A phenylalanine on a strand of the target, an ASCH/PUA domain-containing protein from Hyphomicrobiales, marks a binding site where aromatic, aliphatic and charged side chains lie together. A 91-residue minibinder covers this site mainly with its strands.

Target sequence: MLNEVVDVDLPVGESANPVGDHSNARGPLEHKVKSWPQFFEANASGAKTFDLRRSTDRDYRVGDYLRMQEFEPKTARYTGRELLVRITYVTSAEFPCALSDNGLNPEFCILGFHLVPTSGT

Starting binder: QKLTIEDLNDPEILKKLAKRVLRQLKEMSKRGEVSVFAQEEDGIKEIGVLFKNGSLISFIIYKKELLIVVQNPSGRIVAIFGIPDFSLNDQ

Computed backbone of the complex, before any changes:
Amino acid sequence: MLNEVVDVDLPVGESANPVGDHSNARGPLEHKVKSWPQFFEANASGAKTFDLRRSTDRDYRVGDYLRMQEFEPKTARYTGRELLVRITYVTSAEFPCALSDNGLNPEFCILGFHLVPTSGT
Amino acid sequence: QKLTIEDLNDPEILKKLAKRVLRQLKEMSKRGEVSVFAQEEDGIKEIGVLFKNGSLISFIIYKKELLIVVQNPSGRIVAIFGIPDFSLNDQ
């Protein structure tokens, strides 16, 4: 564990993009992604609230969704379990690296997200 | 043994530290103190280390770059480290 860690303040639970969203008319998209069983459980429990994904082949935006489809590599099959998260934060170039002056590789983005609550019964 | 702020900007020190931390976490997993799990999709290798208090450390490797992301028990990212020119097979 490093003792000189810089706290990174990502937006959490705030409607933080009123100005940034008005320049684009597209509605929220769903992005289907694989999740291996133990990672699926970590997302399902809320323990994991981020993903690193390639940004070169998908246009991830705040307000989009990730539909995580559980995939078992031993059988090379989807298990049929899915979960839905809503992207609350996207960063690639603005992410400070406290331990170097290099920015995040522009081929990646970090997606912060929350589980989509099931509507109550 | 003691780290300085300047040591944390040295990629070679960071590589050695990251490998030592991973080894320690593997030993902790053998004792049941953390849960370690891995996946590899789209050329991105990810190792997740989940602590009993709900904290998570993620080690993400792509094209010789290592990204380490630390989350507290509430799921907030509290630290990110980028280590260039990293390979698990370095000697």

All structures here are predicted, and every outcome is computed from them rather than measured. Each step tests one substitution against the baseline, the best design so far.

## Step 1: L8M

Predicted affinity after L8M is about unchanged. Leu8, in the binder's first helix, rests against target Leu99, while methionine finds no lasting partner, so that contact appears dispensable. The starting design remains the baseline.

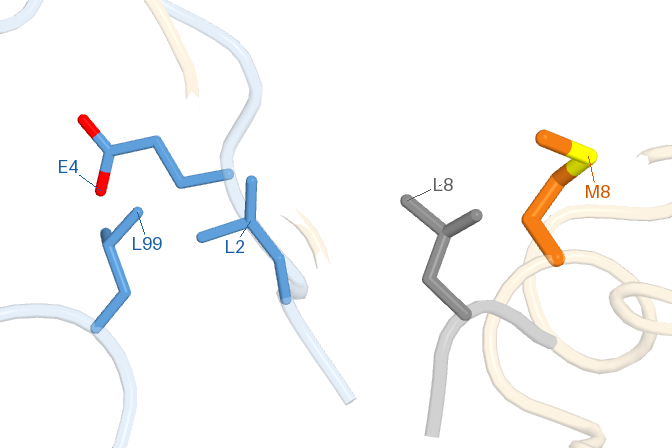
L8M near target Leu2, Glu4 and Leu99, with the old side chain gray, the new one orange and target residues blue. In every panel, a dashed line is a polar contact in that particular model; the text counts only contacts that most of the models share.

## Step 2: S58M

Under S58M, computed affinity hardly moves. Ser58, on the binder's third strand, only grazes target Lys48 and Phe50; methionine reaches both, plus Phe39. Binder Leu50 also meets target Ala47, but binder Glu46 loses its salt bridge to Lys48. Gains and losses may cancel, and serine stays.

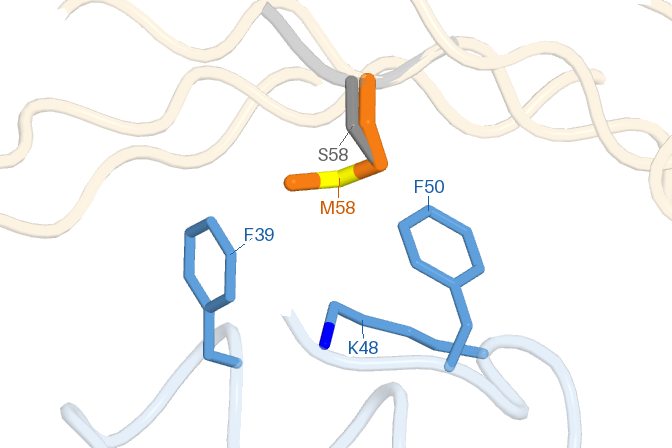
S58M beside target Phe39, Lys48 and Phe50.

## Step 3: D42N

With D42N, the modelled complex seems more loosely bound. Asp42, in a binder loop, brushes target Arg54, and the asparagine variant cannot be placed reliably. Losing a negative charge near arginine may matter, though so faint a contact explains little. Aspartate is retained.

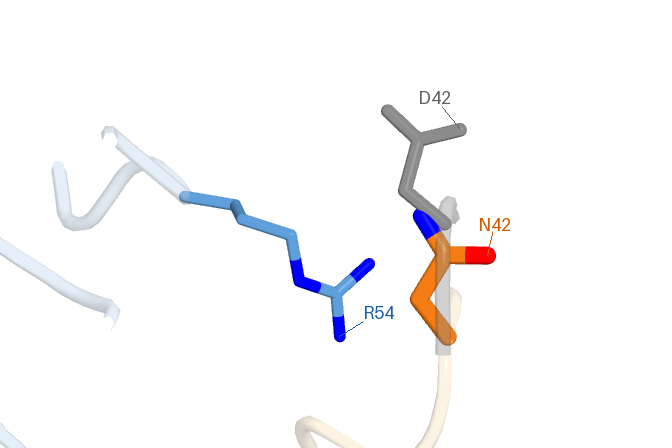
D42N near target Arg54.

## Step 4: L56F

L56F is predicted to be strongly favorable. Leu56, on the binder's third strand, leans on target Lys48; phenylalanine keeps that contact and extends to target Phe50. A broad ring plausibly suits both the lysine's hydrocarbon stem and the neighboring aromatic. Although binder Glu41 loses its hydrogen bond and packing with target Trp36, this variant becomes the baseline.

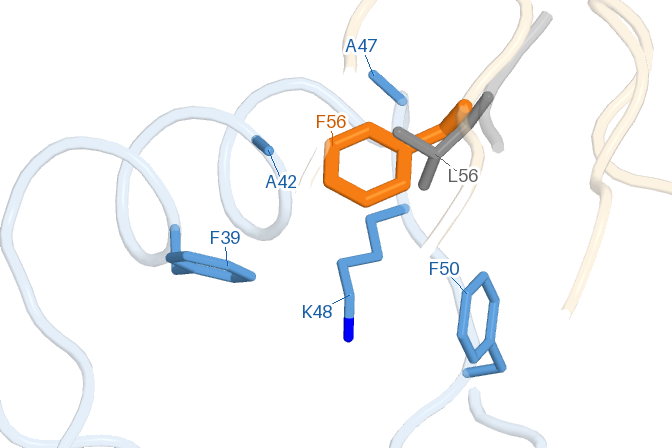
L56F among target Phe39, Ala42, Ala47, Lys48 and Phe50.

## Step 5: G82V

Following G82V, predicted binding is essentially unaltered. Gly82, on the binder's fifth strand, has no consistent partner, whereas valine touches target Ser100. A small polar residue probably offers valine little hydrophobic surface, and the substitution is not kept.

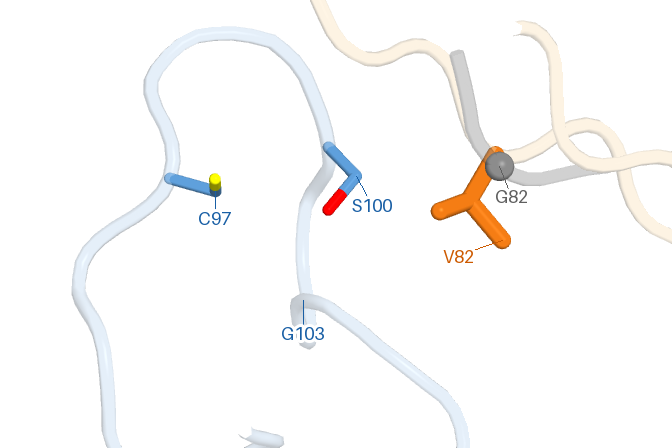
G82V near target Cys97, Ser100 and Gly103.

## Step 6: R76E

The R76E variant loses predicted affinity. Arg76, in a binder loop, forms a salt bridge with target Asp9. Glutamate holds no stable contact and the binder shifts, consistent with attraction turning into repulsion. Arginine stays.

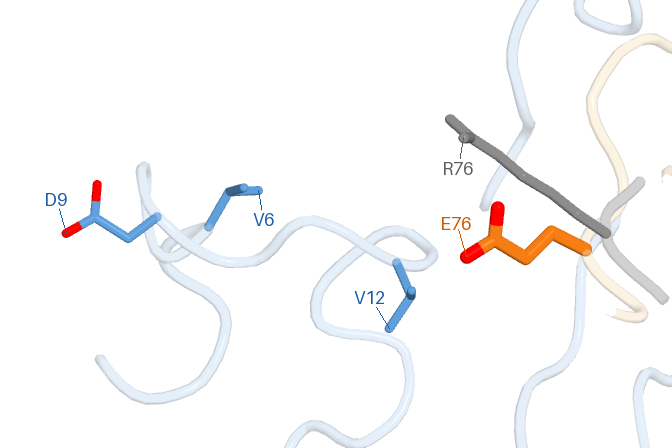
R76E near target Val6, Asp9 and Val12.

## Step 7: E46Q

Expected affinity after E46Q is sharply reduced. Glu46, on the binder's second strand, lies against target Phe39 and pairs with Lys48, despite the like charge of target Asp51 nearby. Glutamine has a similar shape but no charge, and yields no dependable binding arrangement. This points to the salt bridge as a reason to keep glutamate.

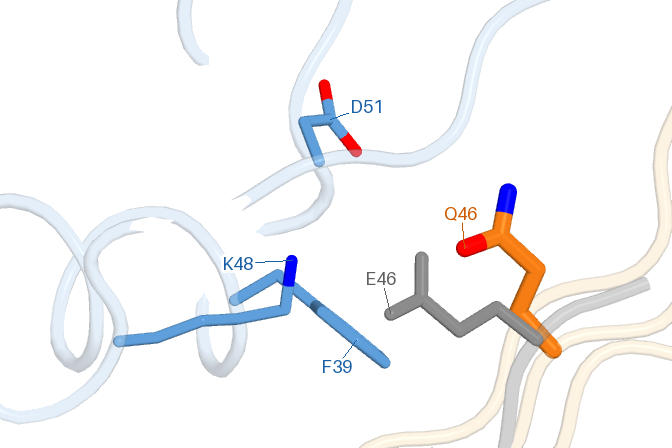
E46Q laid onto the earlier pose, with target Phe39, Lys48 and Asp51.

## Step 8: F56Q

Under F56Q, computed affinity falls steeply. Binder Phe56 spans target Lys48 and Phe50, but with glutamine there the binder's placement becomes uncertain. A flexible polar amide is probably a poor replacement for the ring's flat hydrophobic face, so the baseline stands.

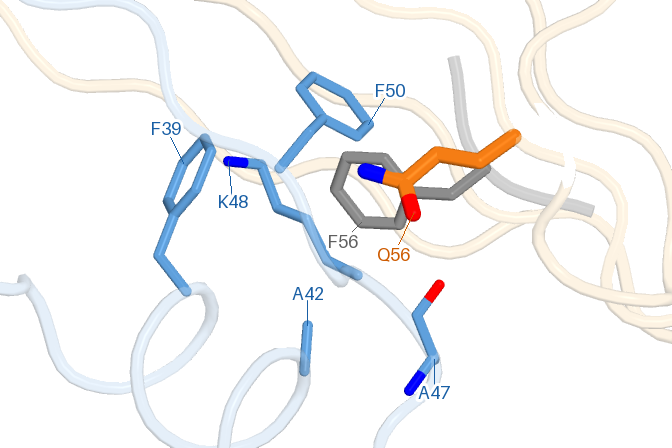
F56Q laid onto the earlier pose, with target Phe39, Lys48 and Phe50.

## Step 9: E46L

With E46L, the predicted complex seems far more loosely bound. Leucine could in principle cover target Phe39, but it cannot replace binder Glu46 in the salt bridge to Lys48, and no trustworthy pose emerges. Polar and hydrophobic neutral replacements both fare badly, strengthening the case for the charge.

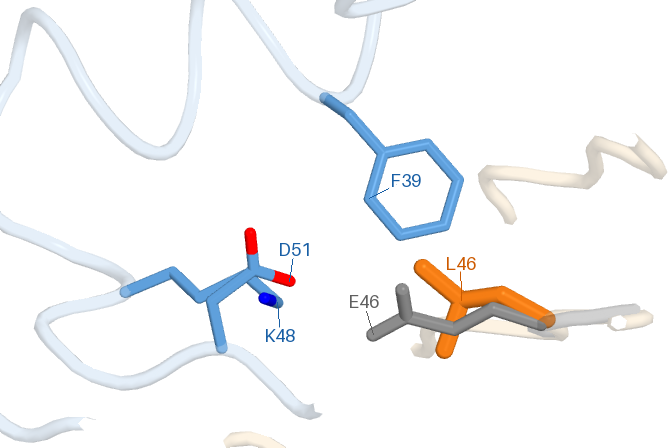
E46L laid onto the earlier pose, with target Phe39, Lys48 and Asp51.

## Step 10: E41A

E41A has little effect on modelled binding. In the baseline, Glu41 on the binder's first strand touches target Lys34 and forms a salt bridge with Arg53. Alanine meets target Trp36 instead as the binder shifts. The backbone of binder Ala38 gains a hydrogen bond to target Gln38, while binder Gln39 loses its bond to the Trp36 backbone. These exchanges may balance; glutamate stays.

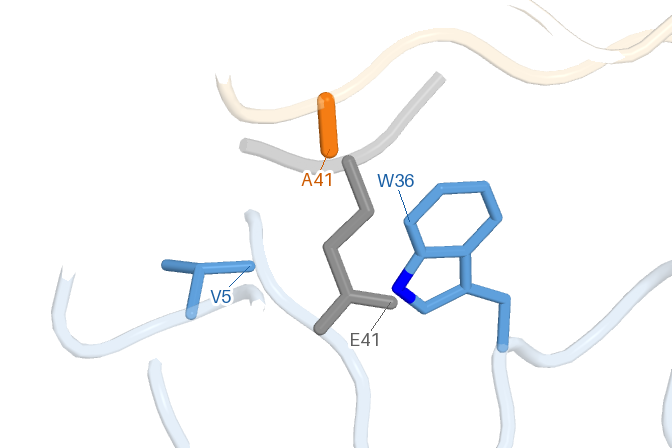
E41A with the old binder laid onto the new pose, near target Val5 and Trp36.

## Step 11: A79K

Following A79K, expected binding is much the same. Ala79, on the binder's fifth strand, scarcely reaches target Val5. Lysine finds no regular partner and the pose shifts. The position seems to contribute little, and alanine remains.

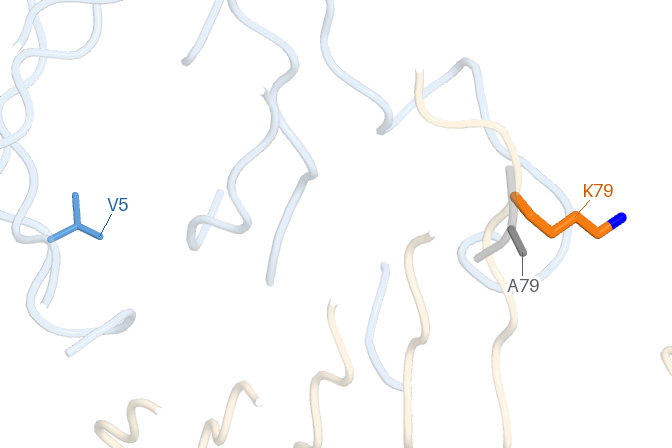
A79K near target Val5.

## Step 12: A38L

The A38L variant loses computed affinity. Ala38, on the binder's first strand, skims target Trp36 and Phe39. With leucine the binder moves, its backbone at this position hydrogen-bonds to target Gln38, and binder Gln71 settles against target Thr49. These added contacts do not explain the loss. Alanine is kept.

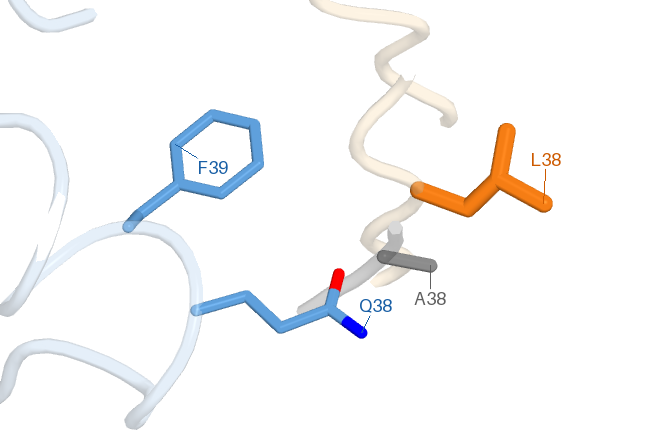
A38L beside target Gln38 and Phe39.

## Step 13: F56Y

Predicted affinity after F56Y is reduced. Tyrosine contacts target Lys48 and Phe50 just as binder Phe56 does, so the contacts give no clear cause. Its hydroxyl may be costly to bury without a hydrogen-bond partner. Phenylalanine stays.

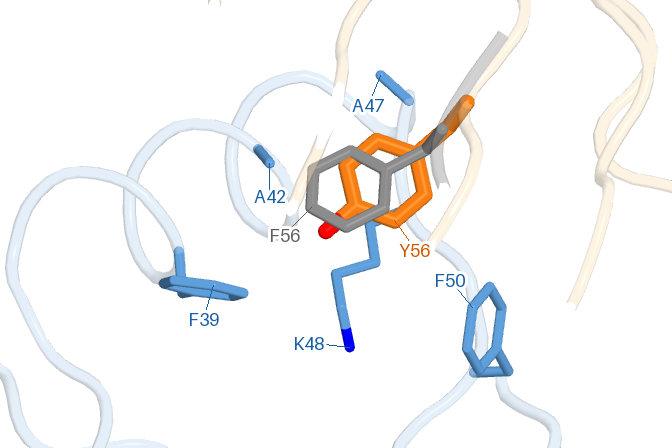
F56Y among target Phe39, Ala42, Ala47, Lys48 and Phe50.

## Step 14: Q71E

Under Q71E, modelled affinity drops sharply. Gln71, on the binder's fourth strand, hydrogen-bonds to the backbone and side chain of target Thr49 and rests on Phe50. Glutamate retains these contacts and adds target Lys48, while binder Tyr62 gains a hydrogen bond to target Glu107. However, binder Phe56 parts from Phe50. That loss, or the cost of burying a charge, may outweigh the gains, and glutamine remains.

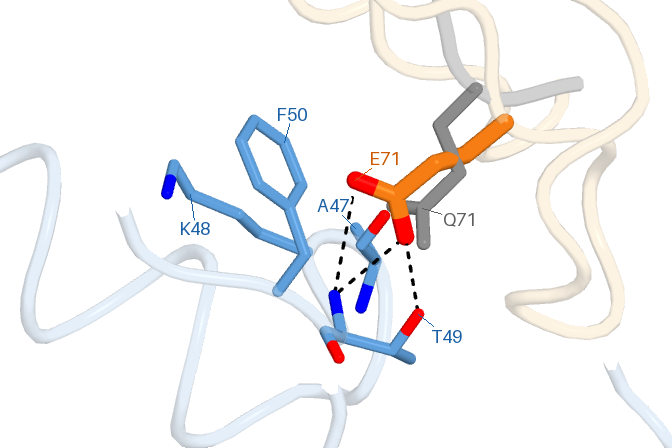
Q71E beside target Ala47, Lys48, Thr49 and Phe50.

## Step 15: Q39W

With Q39W, the computed complex seems less tightly bound. Gln39, on the binder's first strand, lies against target Trp36 and Phe39 and hydrogen-bonds to the Trp36 backbone. Tryptophan keeps the packing and adds target Gln38, and in the shifted pose binder Val69 reaches target Ile110. The extra surface apparently cannot repay the lost hydrogen bond, so the baseline holds.

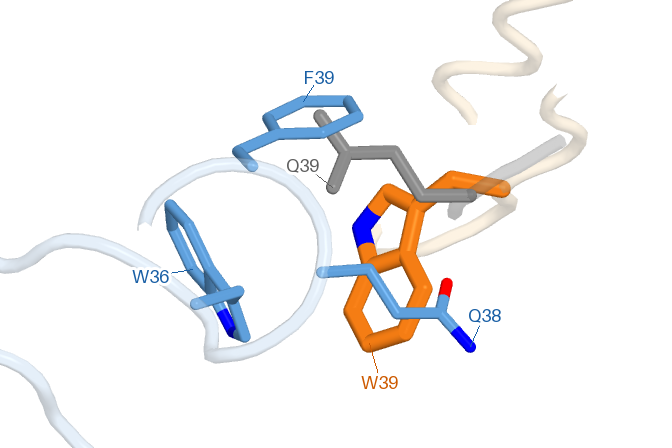
Q39W with the old binder laid onto the new pose, beside target Trp36, Gln38 and Phe39.

## Step 16: Q39M

Q39M is predicted to be unfavorable. Methionine is close in size to binder Gln39, yet the pose shifts and it touches only target Phe39. Both replacements give up the bond to the Trp36 backbone, suggesting that the amide matters. Glutamine stays.

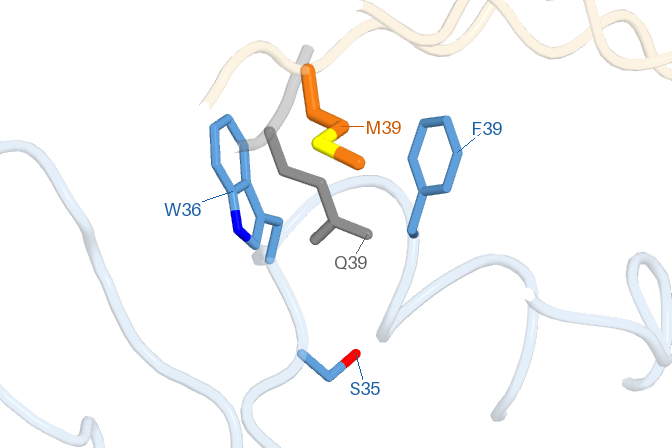
Q39M beside target Ser35, Trp36 and Phe39.

## Step 17: I60F

Following I60F, predicted binding is greatly enhanced. In the baseline, Ile60 on the binder's third strand contacts only target Leu52. Phenylalanine covers both Leu52 and Phe50, probably filling this hydrophobic patch more completely. The substitution is carried forward.

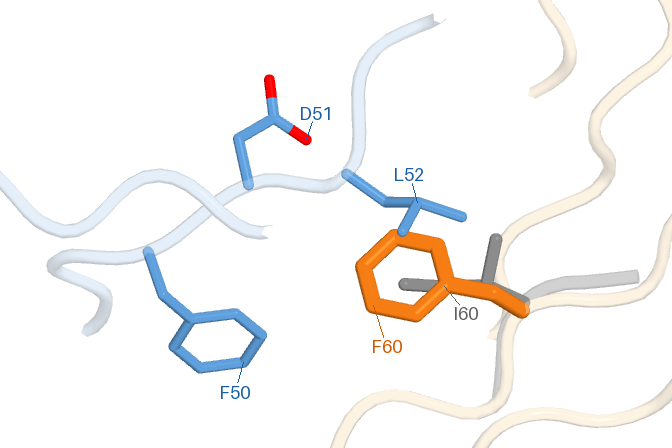
I60F beside target Phe50, Asp51 and Leu52.

## What the predictions favor

The best design overall combines L56F/I60F and ranks far above the start, with a confidently predicted interface.

Final binder: QKLTIEDLNDPEILKKLAKRVLRQLKEMSKRGEVSVFAQEEDGIKEIGVLFKNGSFISFFIYKKELLIVVQNPSGRIVAIFGIPDFSLNDQ

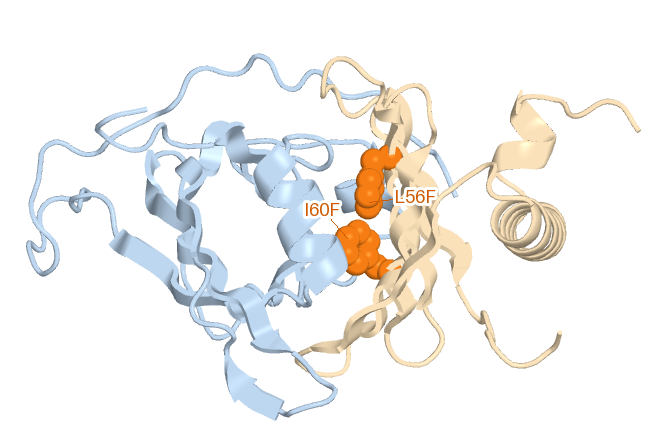
The final complex, with the target pale blue, the binder pale orange and the L56F/I60F side chains as orange spheres.

The predictions favor surrounding target Phe50 with hydrophobic surface, especially phenylalanines at binder positions 56 and 60, which also reach target Lys48 and Leu52 respectively. Binder Ile44, Tyr62, Leu67, Val69 and Ile77 extend the packing, though no step tests them.

Around this core, they favor specific polar partners on the binder: negatively charged Glu46 for target Lys48, neutral Gln71 for target Thr49, and Gln39 for the backbone of target Trp36. Binder Asp42 and Arg76 also outperform the replacements tried, although Arg76 shows no steady contact in the final complex.

The changes to avoid are neutralizing binder position 46 or 42, placing an acid at 71 or 76, adding polarity at 56, trading the amide at 39 for hydrophobic surface, and putting leucine at 38. Positions 8, 41, 58, 79 and 82 tolerate the substitutions tested without benefit, so an added contact alone does not promise higher predicted affinity.